Designing a minibinder against a phage head closure protein

The target was the phage head closure protein from Campylobacter ureolyticus.

Target sequence: MRVGKLRHRIEIYKFDEIFNEYGEAELKEVFVKKIWAFMDAIKGDEKYINDKQMSEVDYKFEIRFLKNLDESYFIKFKDKIFDIKSVINPYEKNERLLLNCTQRKRDYK

Starting binder sequence: SSRAKQIKALRKIIRKAQKRFRRARRQLLIAYAVFRERKSNLKAAGRRNKKYRRKYQRALRRFLKKRKRFKRARANLRKLKKELAALLQ

Here is the predicted structure of the unmutated complex.
């Protein structure tokens, strides 16, 4: 546990691929769990691809170990959506997970 | 050591699978947004409108195709991570 850092409550979501009452395909965002996280925003432009402008801010979350959490989940925090780029289990000790995330763009929220 | 080499190689493969997964997720989200827009347009125009019905059906097919690709990329990434966990055991 880190001393002196504030924890934030975040919500973990997943996609559920369902059909509605009319048989139409849908992509639902399903709540999985609310959990405490340490949070760091990455400042600066560390991503250049063919002189692309600076994209959304990258975020890092640190949470307790959760079984079966992977990059197909996403995070909601303060009315923002964060897609998980990578889930790191340091030394595979199953003690904590480091989540490298990017904020989802509004145009396909 | 041979085990260390295997772990290093598998981690490289996993990074590539993560990139492929992120691309599939992006494409799925875009296709879903287009599908929802075309569904709304058809509803506003009337279900008998042949032009808007065709656009809706095309968007639906693309959404379902991207959903399949997303599921495959997810499954592959999960499989590779399970293999890595076994090597680290």
């Amino acid at each position: 546990m880190r001393v002196g850092k504030l924890r934030h409550r975040i919500e973990i979501y997943k996609f559920d691929e369902i059909f509605n009452e009319y048989g139409e395909a849908e992509l639902k965002e399903v709540f999985v769990k609310k959990i405490w996280a340490f949070m760091d925003a990455i400042k600066g432009d560390e991503k250049y691809i063919n002189d692309k402008q600076m994209s959304e801010v990258d975020y890092k979350f640190e949470i307790r170990f959760l079984k079966n959490l992977d990059e197909s989940y996403f995070i909601k925090f303060k009315d923002k959506i964060f897609d998980i780029k990578s889930v790191i289990n340091p030394y595979e000790k199953n003690e904590r997970l480091l989540l490298n995330c990017t904020q989802r763009k509004r145009d396909y929220k | 050591s041979s085990r260390a080499k295997q772990i290093k190689a598998l981690r490289k493969i996993i990074r590539k699978a993560q990139k492929r997964f992120r691309r599939a997720r992006r494409q799925l989200l875009i296709a879903y947004a287009v599908f929802r827009e075309r569904k709304s347009n058809l509803k506003a125009a009337g279900r008998r409108n042949k032009k808007y019905r065709r656009k809706y059906q095309r968007a639906l097919r693309r959404f379902l195709k991207k959903r399949k690709r997303f599921k495959r990329a997810r499954a592959n990434l999960r499989k590779l991570k399970k293999e890595l966990a076994a090597l680290l055991q």

Nothing was measured in the lab: every structure and every outcome here was a computational prediction.

Trial 1. The predicted outcome of R67M with A85Q was an improvement in engagement of the target. On the binder's second helix, R67 had rested against target E17. Methionine kept that contact and also reached target L27, a natural partner for a flexible, nonpolar side chain. Binder position 85 made no lasting contact before or after, so M67 seemed the likelier cause, although neither substitution was tested alone. Both went into the working design.

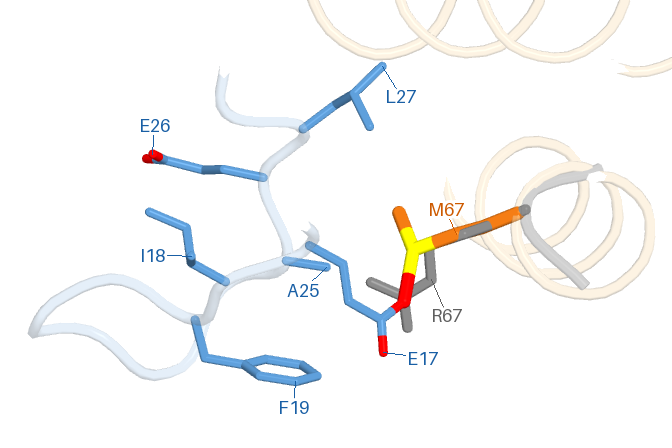
R67M near target E17, A25 and L27, with the old side chain in gray, the new one in orange and target residues in blue. Only one of the repeated predictions is pictured each time, with dashes for its possible hydrogen bonds; the text goes by what most predictions agree on, which may be fewer bonds.

Trial 2. For binding to the target, F21L, Y32S, F35Q and L88M together were predicted to be beneficial. On the binder's first helix, F35 had only grazed target A25, whereas glutamine's amide formed a hydrogen bond to its backbone. The smaller S32 still touched target L27 but gave up the tyrosine's backbone hydrogen bond there and its contact with target E26. Binder L21 stayed against target E71 and S72, and M88 against target E92. Elsewhere, binder R25 gained contact with target F15 and a salt bridge to D83, while binder K39 traded its salt bridge with target E24 for one with E26. No single substitution could be credited, and all four joined the working design.

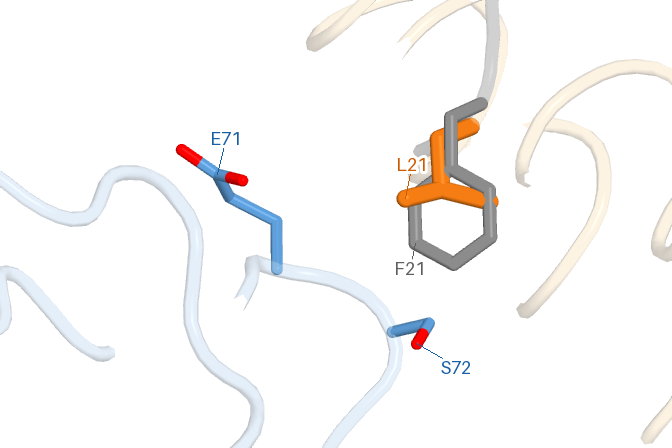
F21L beside target E71 and S72.

Trial 3. Modelling L29F with M88Q suggested poorer binding to the target. Binder L29, on the first helix, had fitted against target F15 and R104; phenylalanine kept F15 but met Y108 in place of R104. At the end of the second helix, glutamine scarcely reached target E92, where methionine had lain. Either an awkward fit for the rigid ring or the thinner contact at the tip might have been responsible. The pair was dropped.

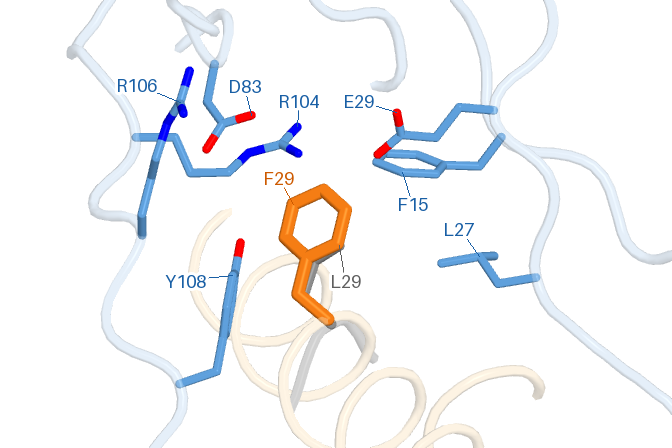
L29F among target F15, R104 and Y108.

Trial 4. Y56I with L60F appeared inconsequential for predicted binding. On the second helix, isoleucine lost the tyrosine's hydrogen bond to target E24 and most of its contact. A turn away, phenylalanine covered target A25 as well as E24, which leucine had already touched. The loss and gain may have cancelled, or both may have mattered little. The working design stayed as it was.

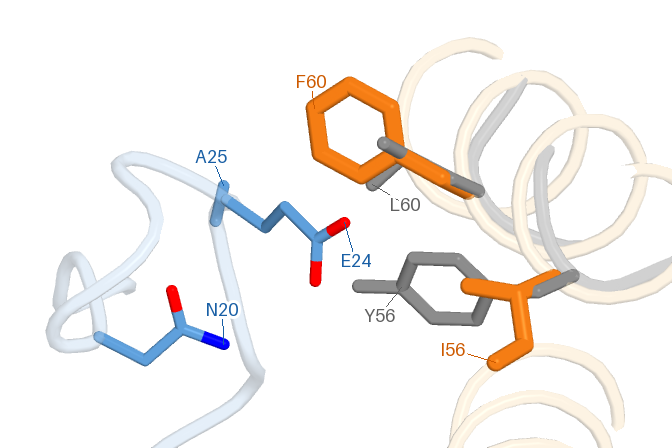
L60F and Y56I near target N20, E24 and A25.

Trial 5. With K39Y and K71R, predicted affinity was neither raised nor lowered appreciably relative to the working design. Binder K39 had formed salt bridges with target E21 and E26. Tyrosine instead lay against target N20 and Y22, and binder Y56 gained a hydrogen bond to that N20. On the second helix, R71 preserved the lysine's charge and its salt bridge to target E17, adding some packing. The target loop apparently accepted a ring as readily as a charge. Neither substitution was kept.

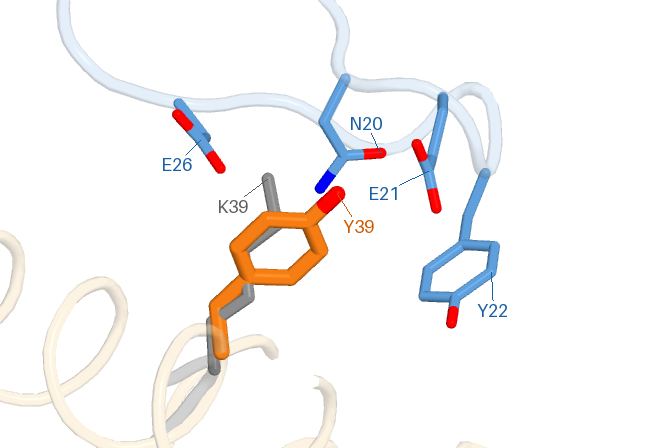
K39Y with target N20, E21, Y22 and E26.

Trial 6. The computed outcome of R25Y, R74Y, R78E and Q85E was a large loss of engagement. Binder R25 had touched target F15, paired with D83 and donated hydrogen bonds to the backbone of E71 and I84. Binder R74 had leaned on target S72, R78 had bonded to target D70 and S72, and Q85 had skimmed target E92. The variant could not be placed reliably, so its contacts were unknown. Removing three arginines and adding two glutamates plausibly worked against this acidic surface. The set was discarded.

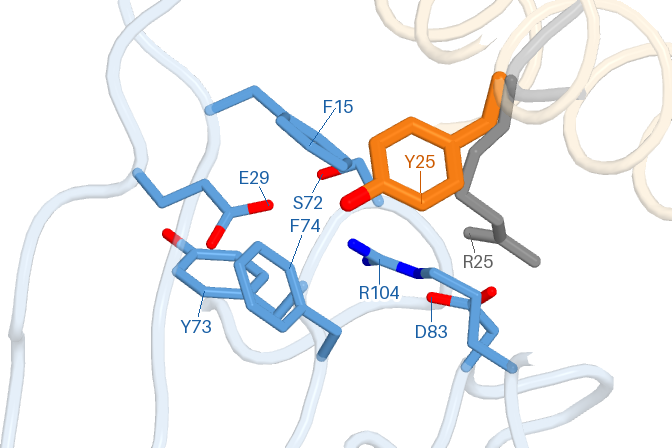
R25Y, with the variant laid onto the earlier design's pose, near target F15, S72 and D83.

Trial 7. For binding, the combination of L28A, L64P, M67F and K81I was predicted to be harmful. Alanine was too short to maintain the leucine's packing on target L27, and isoleucine exchanged the lysine's salt bridge with target E71 for contact with S86. Binder F67 retained target E17 and L27. Proline removed only faint contacts with target E17 and A25, but may have strained the second helix. The binder shifted: its Q18 moved from target E71 to K85, its R22 left that lysine, and its R25 approached the like charge of target R104. Any of these could have contributed, and nothing was carried forward.

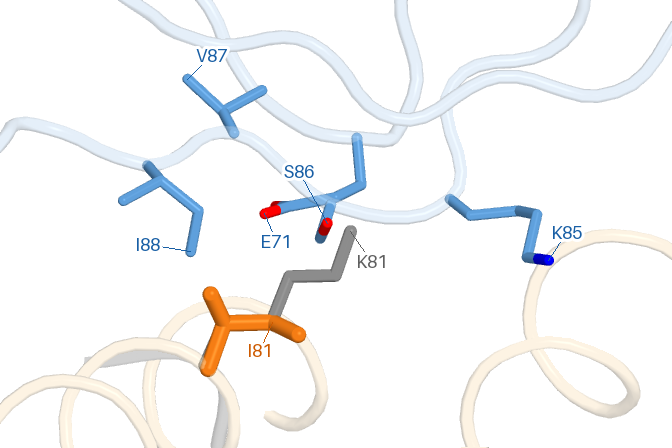
K81I, with the old binder laid onto the new pose, near target E71, K85 and S86.

Trial 8. Modelling R47G, Y56F, R74K and K81R suggested weaker binding. Glycine removed the binder loop's contact with target Y22, and phenylalanine stayed on target E24 but lacked the hydroxyl for a hydrogen bond. Binder K74 still met target S72, while R81 kept the salt bridge to target E71 and added a hydrogen bond to the backbone of V87. The first helix gained contacts with target Y108 and E24, but binder R25 lost its salt bridge, and binder M67 and L77 came off target L27 and E71, respectively. The scattered losses presumably outweighed the gains, and the variant was set aside.

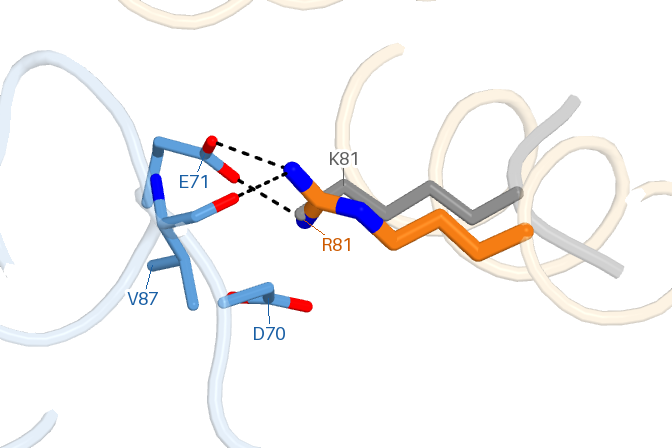
K81R beside target D70, E71 and V87.

Trial 9. R22P with F63K appeared severely detrimental to predicted binding. The ring of binder F63 had spanned target A25, E26 and L27, whereas lysine only brushed E26. Proline gave up most of the arginine's contact with target K85 and, lacking a backbone amide hydrogen, may have disrupted the first helix. Further along that helix, S32, Q35 and K39 lost their interactions with target L27, A25 and E26, respectively. New contacts with target Y108 and A25 evidently did not compensate. Both substitutions were rejected.

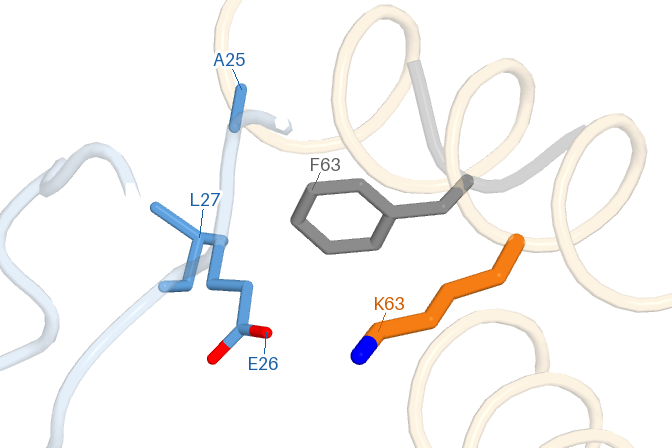
F63K against target A25, E26 and L27.

Trial 10. With Q18M, K39L, Y56K and L64A, expected affinity stayed about level with the working design. Methionine kept the glutamine's packing on target E71 and S86 without its hydrogen bond. Leucine gave up the salt bridges to target E21 and E26, while binder K56 replaced a hydrogen bond to target E24 with a salt bridge. Alanine removed only marginal contacts, and binder R78 stopped packing against target D70. The lost polar bonds seemed dispensable, unless the new ion pair offset them. None of the four was adopted.

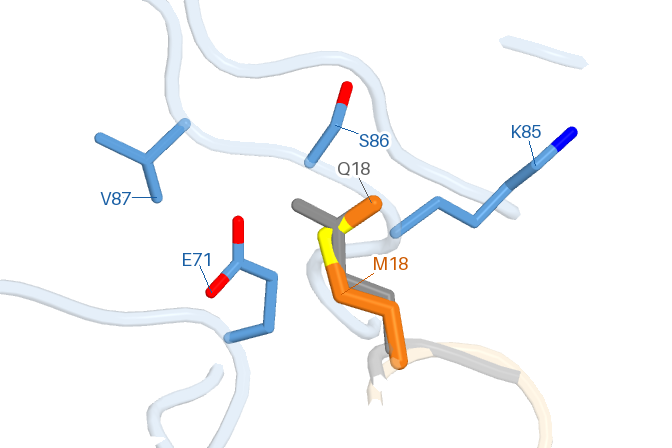
Q18M near target E71, K85, S86 and V87.

Trial 11. The predicted outcome of R25V with A33D was essentially no change in engagement. Valine retained contact with target F15 but lost the arginine's salt bridge to target D83 and its backbone hydrogen bonds to E71 and I84. Binder position 33, also on the first helix, had no stable contact in either form. The contacts did not explain why so large a sacrifice cost so little. The working design retained R25 and A33.

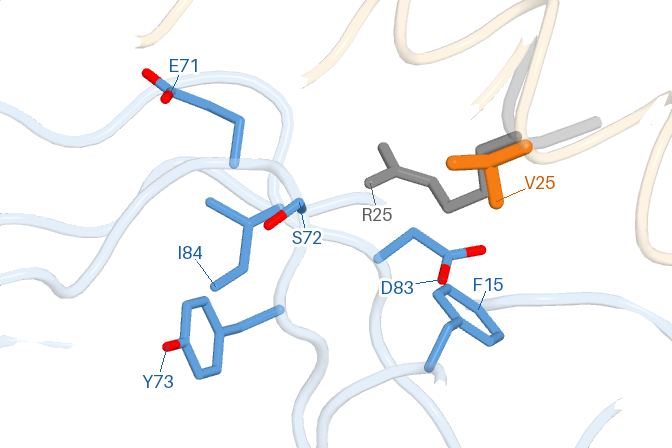
R25V among target F15, E71, D83 and I84.

Trial 12. For binding to the target, L29F with F70Y was computed to be harmful. Binder F29 again exchanged target R104 for Y108 while keeping F15. On the second helix, tyrosine traded the phenylalanine's packing on target F15 and S72 for a hydrogen bond to the S72 backbone. Binder M67 lost target L27, and binder K39 picked up target Y22. A second loss involving L29F strengthened the suspicion that leucine fitted better, without isolating it. Neither change was retained.

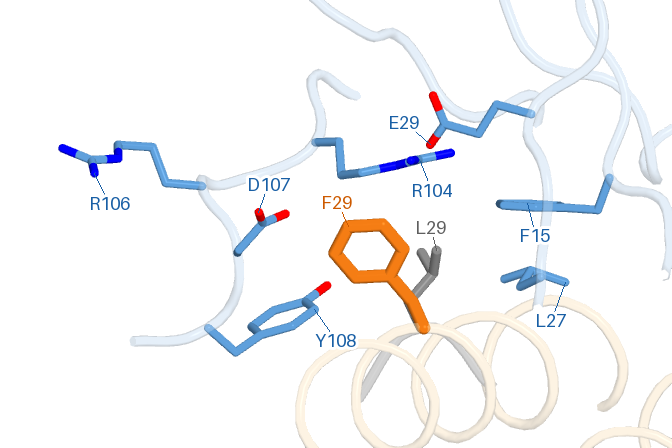
L29F with target F15, L27, R104 and Y108.

Trial 13. Modelling R25H, L28V, I30D and Q35I suggested much poorer binding. With these first-helix substitutions, the binder took a different pose. Histidine still bonded to the backbone of target E71 and I84, but lacked the arginine's contacts with target F15 and D83. Valine no longer reached target L27. Binder I35 touched that leucine, having lost the glutamine's hydrogen bond to target A25, and position 30 remained out of steady contact. Since trial 11 had tolerated losing R25, shortening L28 was a plausible contributor, though not a proven one. The working design was unchanged.

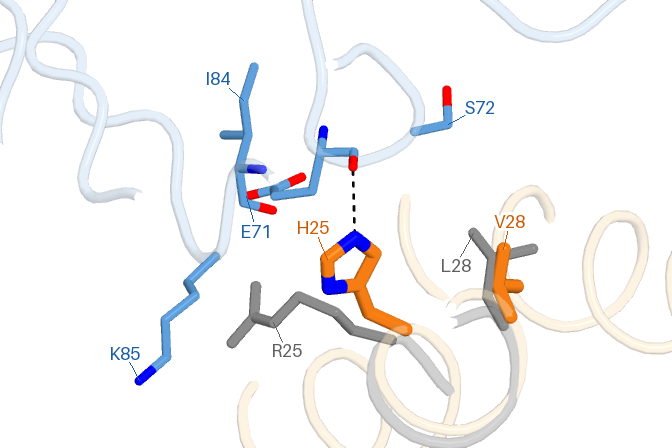
R25H and L28V, with the old binder laid onto the new pose, near target E71, S72, I84 and K85.

Trial 14. F70Y with R74H appeared to make little difference to predicted binding. This time binder Y70 bonded to the backbone of target S72 while remaining against F15. Histidine packed against and hydrogen-bonded to target D70 and S72, where arginine had simply touched S72. Meanwhile, binder L21, M67 and R78 lost packing on target S72, L27 and D70, respectively, perhaps cancelling the gains. The pair was not kept, but it pointed further toward L29F as the trouble in trial 12.

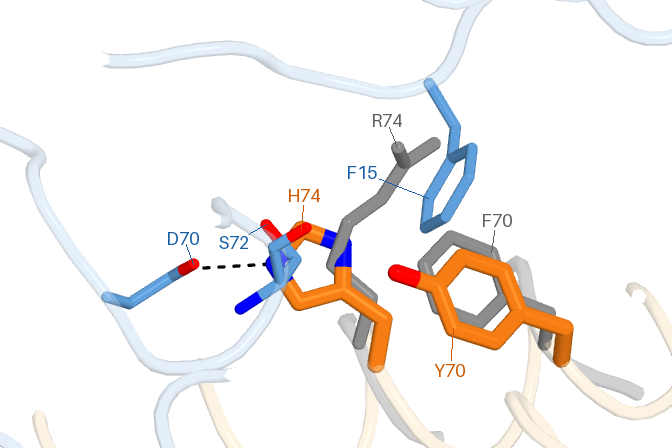
R74H and F70Y beside target F15, D70 and S72.

Trial 15. With L28F and L60Y, modelled affinity was neither clearly raised nor lowered. Phenylalanine preserved the leucine's contact with target L27 and extended to F15. Tyrosine kept target E24 and added packing and a backbone hydrogen bond at A25. Binder M67 and R78, however, lost their packing on target L27 and D70. There seemed to be room for both rings, but no net reward, so the leucines stayed.

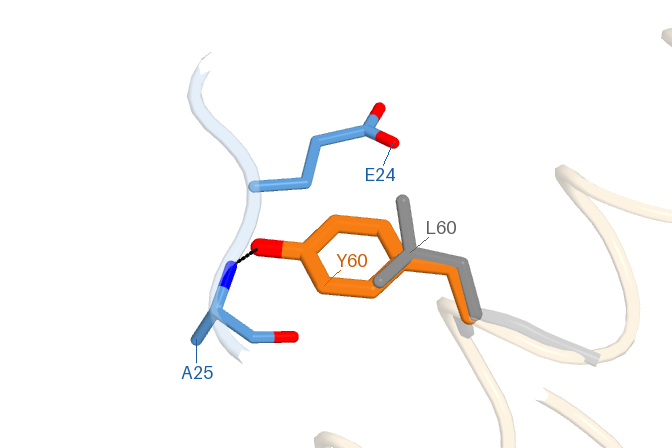
L60Y next to target E24 and A25.

Trial 16. The predicted outcome of L28Q with K81N was a steep loss of engagement. Polar glutamine did not hold the leucine's contact with target L27. Short, neutral asparagine lost the lysine's salt bridge to target E71 and merely grazed E92, with the binder now positioned differently. As in trial 7, giving up a nonpolar contact on one helix and an ion pair on the other may have unseated it. The pair was discarded.

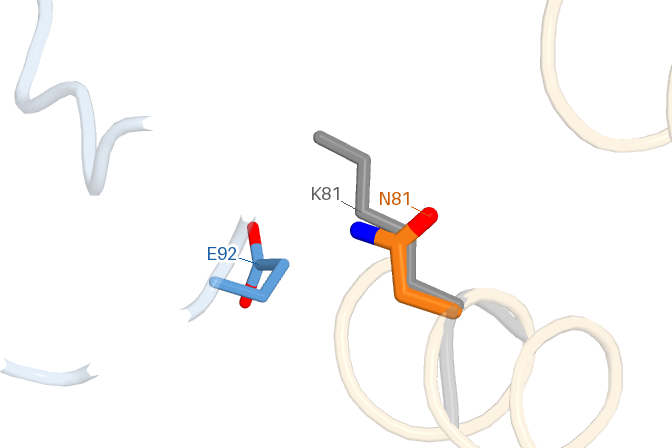
K81N, with the old binder laid onto the new pose, near target E92.

Trial 17. For binding, L21K with Y56T was predicted to be harmful. Binder L21 had nestled against target E71 and S72; lysine instead formed a salt bridge with E71, in a different overall pose. Threonine lost the tyrosine's hydrogen bond and packing at target E24. Other replacements of Y56 had been tolerated in trials 4 and 10, which tentatively implicated the charge at position 21. Neither substitution was adopted.

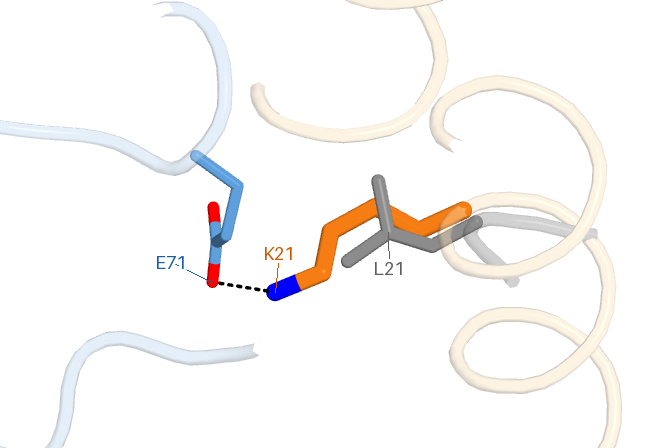
L21K, with the old binder laid onto the new pose, beside target E71.

The best design overall was the one from trial 2, carrying F21L, Y32S, F35Q, R67M, A85Q and L88M. It was predicted to bind better than the starting binder, and its interface was modelled with confidence.

Final binder sequence: SSRAKQIKALRKIIRKAQKRLRRARRQLLIASAVQRERKSNLKAAGRRNKKYRRKYQRALRRFLKKMKRFKRARANLRKLKKELQALMQ

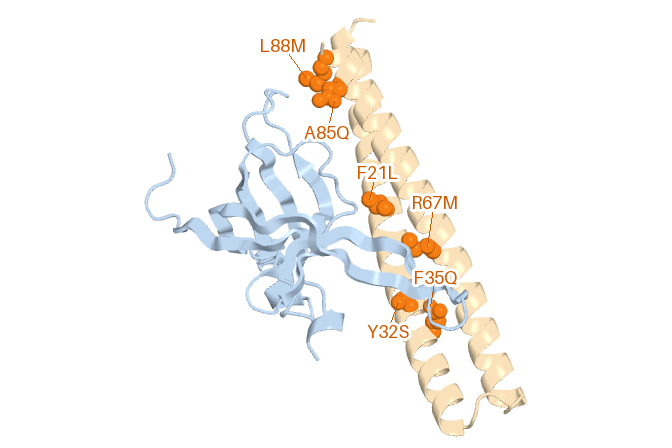
The whole final complex, with the target in pale blue, the binder in pale orange and side chains that differ from the start as orange spheres.

What did this target want from a binder? The predictions favored nonpolar coverage of target F15 and L27 from both helices, supplied by binder L28, L29, F63, M67 and F70. Position 28 accepted leucine or phenylalanine, whereas position 29 seemed to prefer leucine. The improved designs brought in methionine at 67, leucine at 21, a small side chain at 32 and a backbone-bonding glutamine at 35, although every substitution was tested alongside others.

Around that patch, the predictions favored positive or hydrogen-bonding side chains facing the target's acids, notably binder R78 at target D70 and binder K81 at target E71. Every variant that replaced K81 fared worse, even the one with arginine. Binder positions 18, 39, 56 and 60 were more permissive, and even the well-connected R25 could give way to valine.

The changes to avoid, as far as these grouped predictions showed, were a smaller or polar residue at binder position 28, phenylalanine at 29, lysine in place of the packing residues at 21 or 63, proline within either helix, and a broad shift toward negative charge opposite the target's acidic surface. Extra hydrogen bonds or larger rings did not in themselves ensure better predicted binding.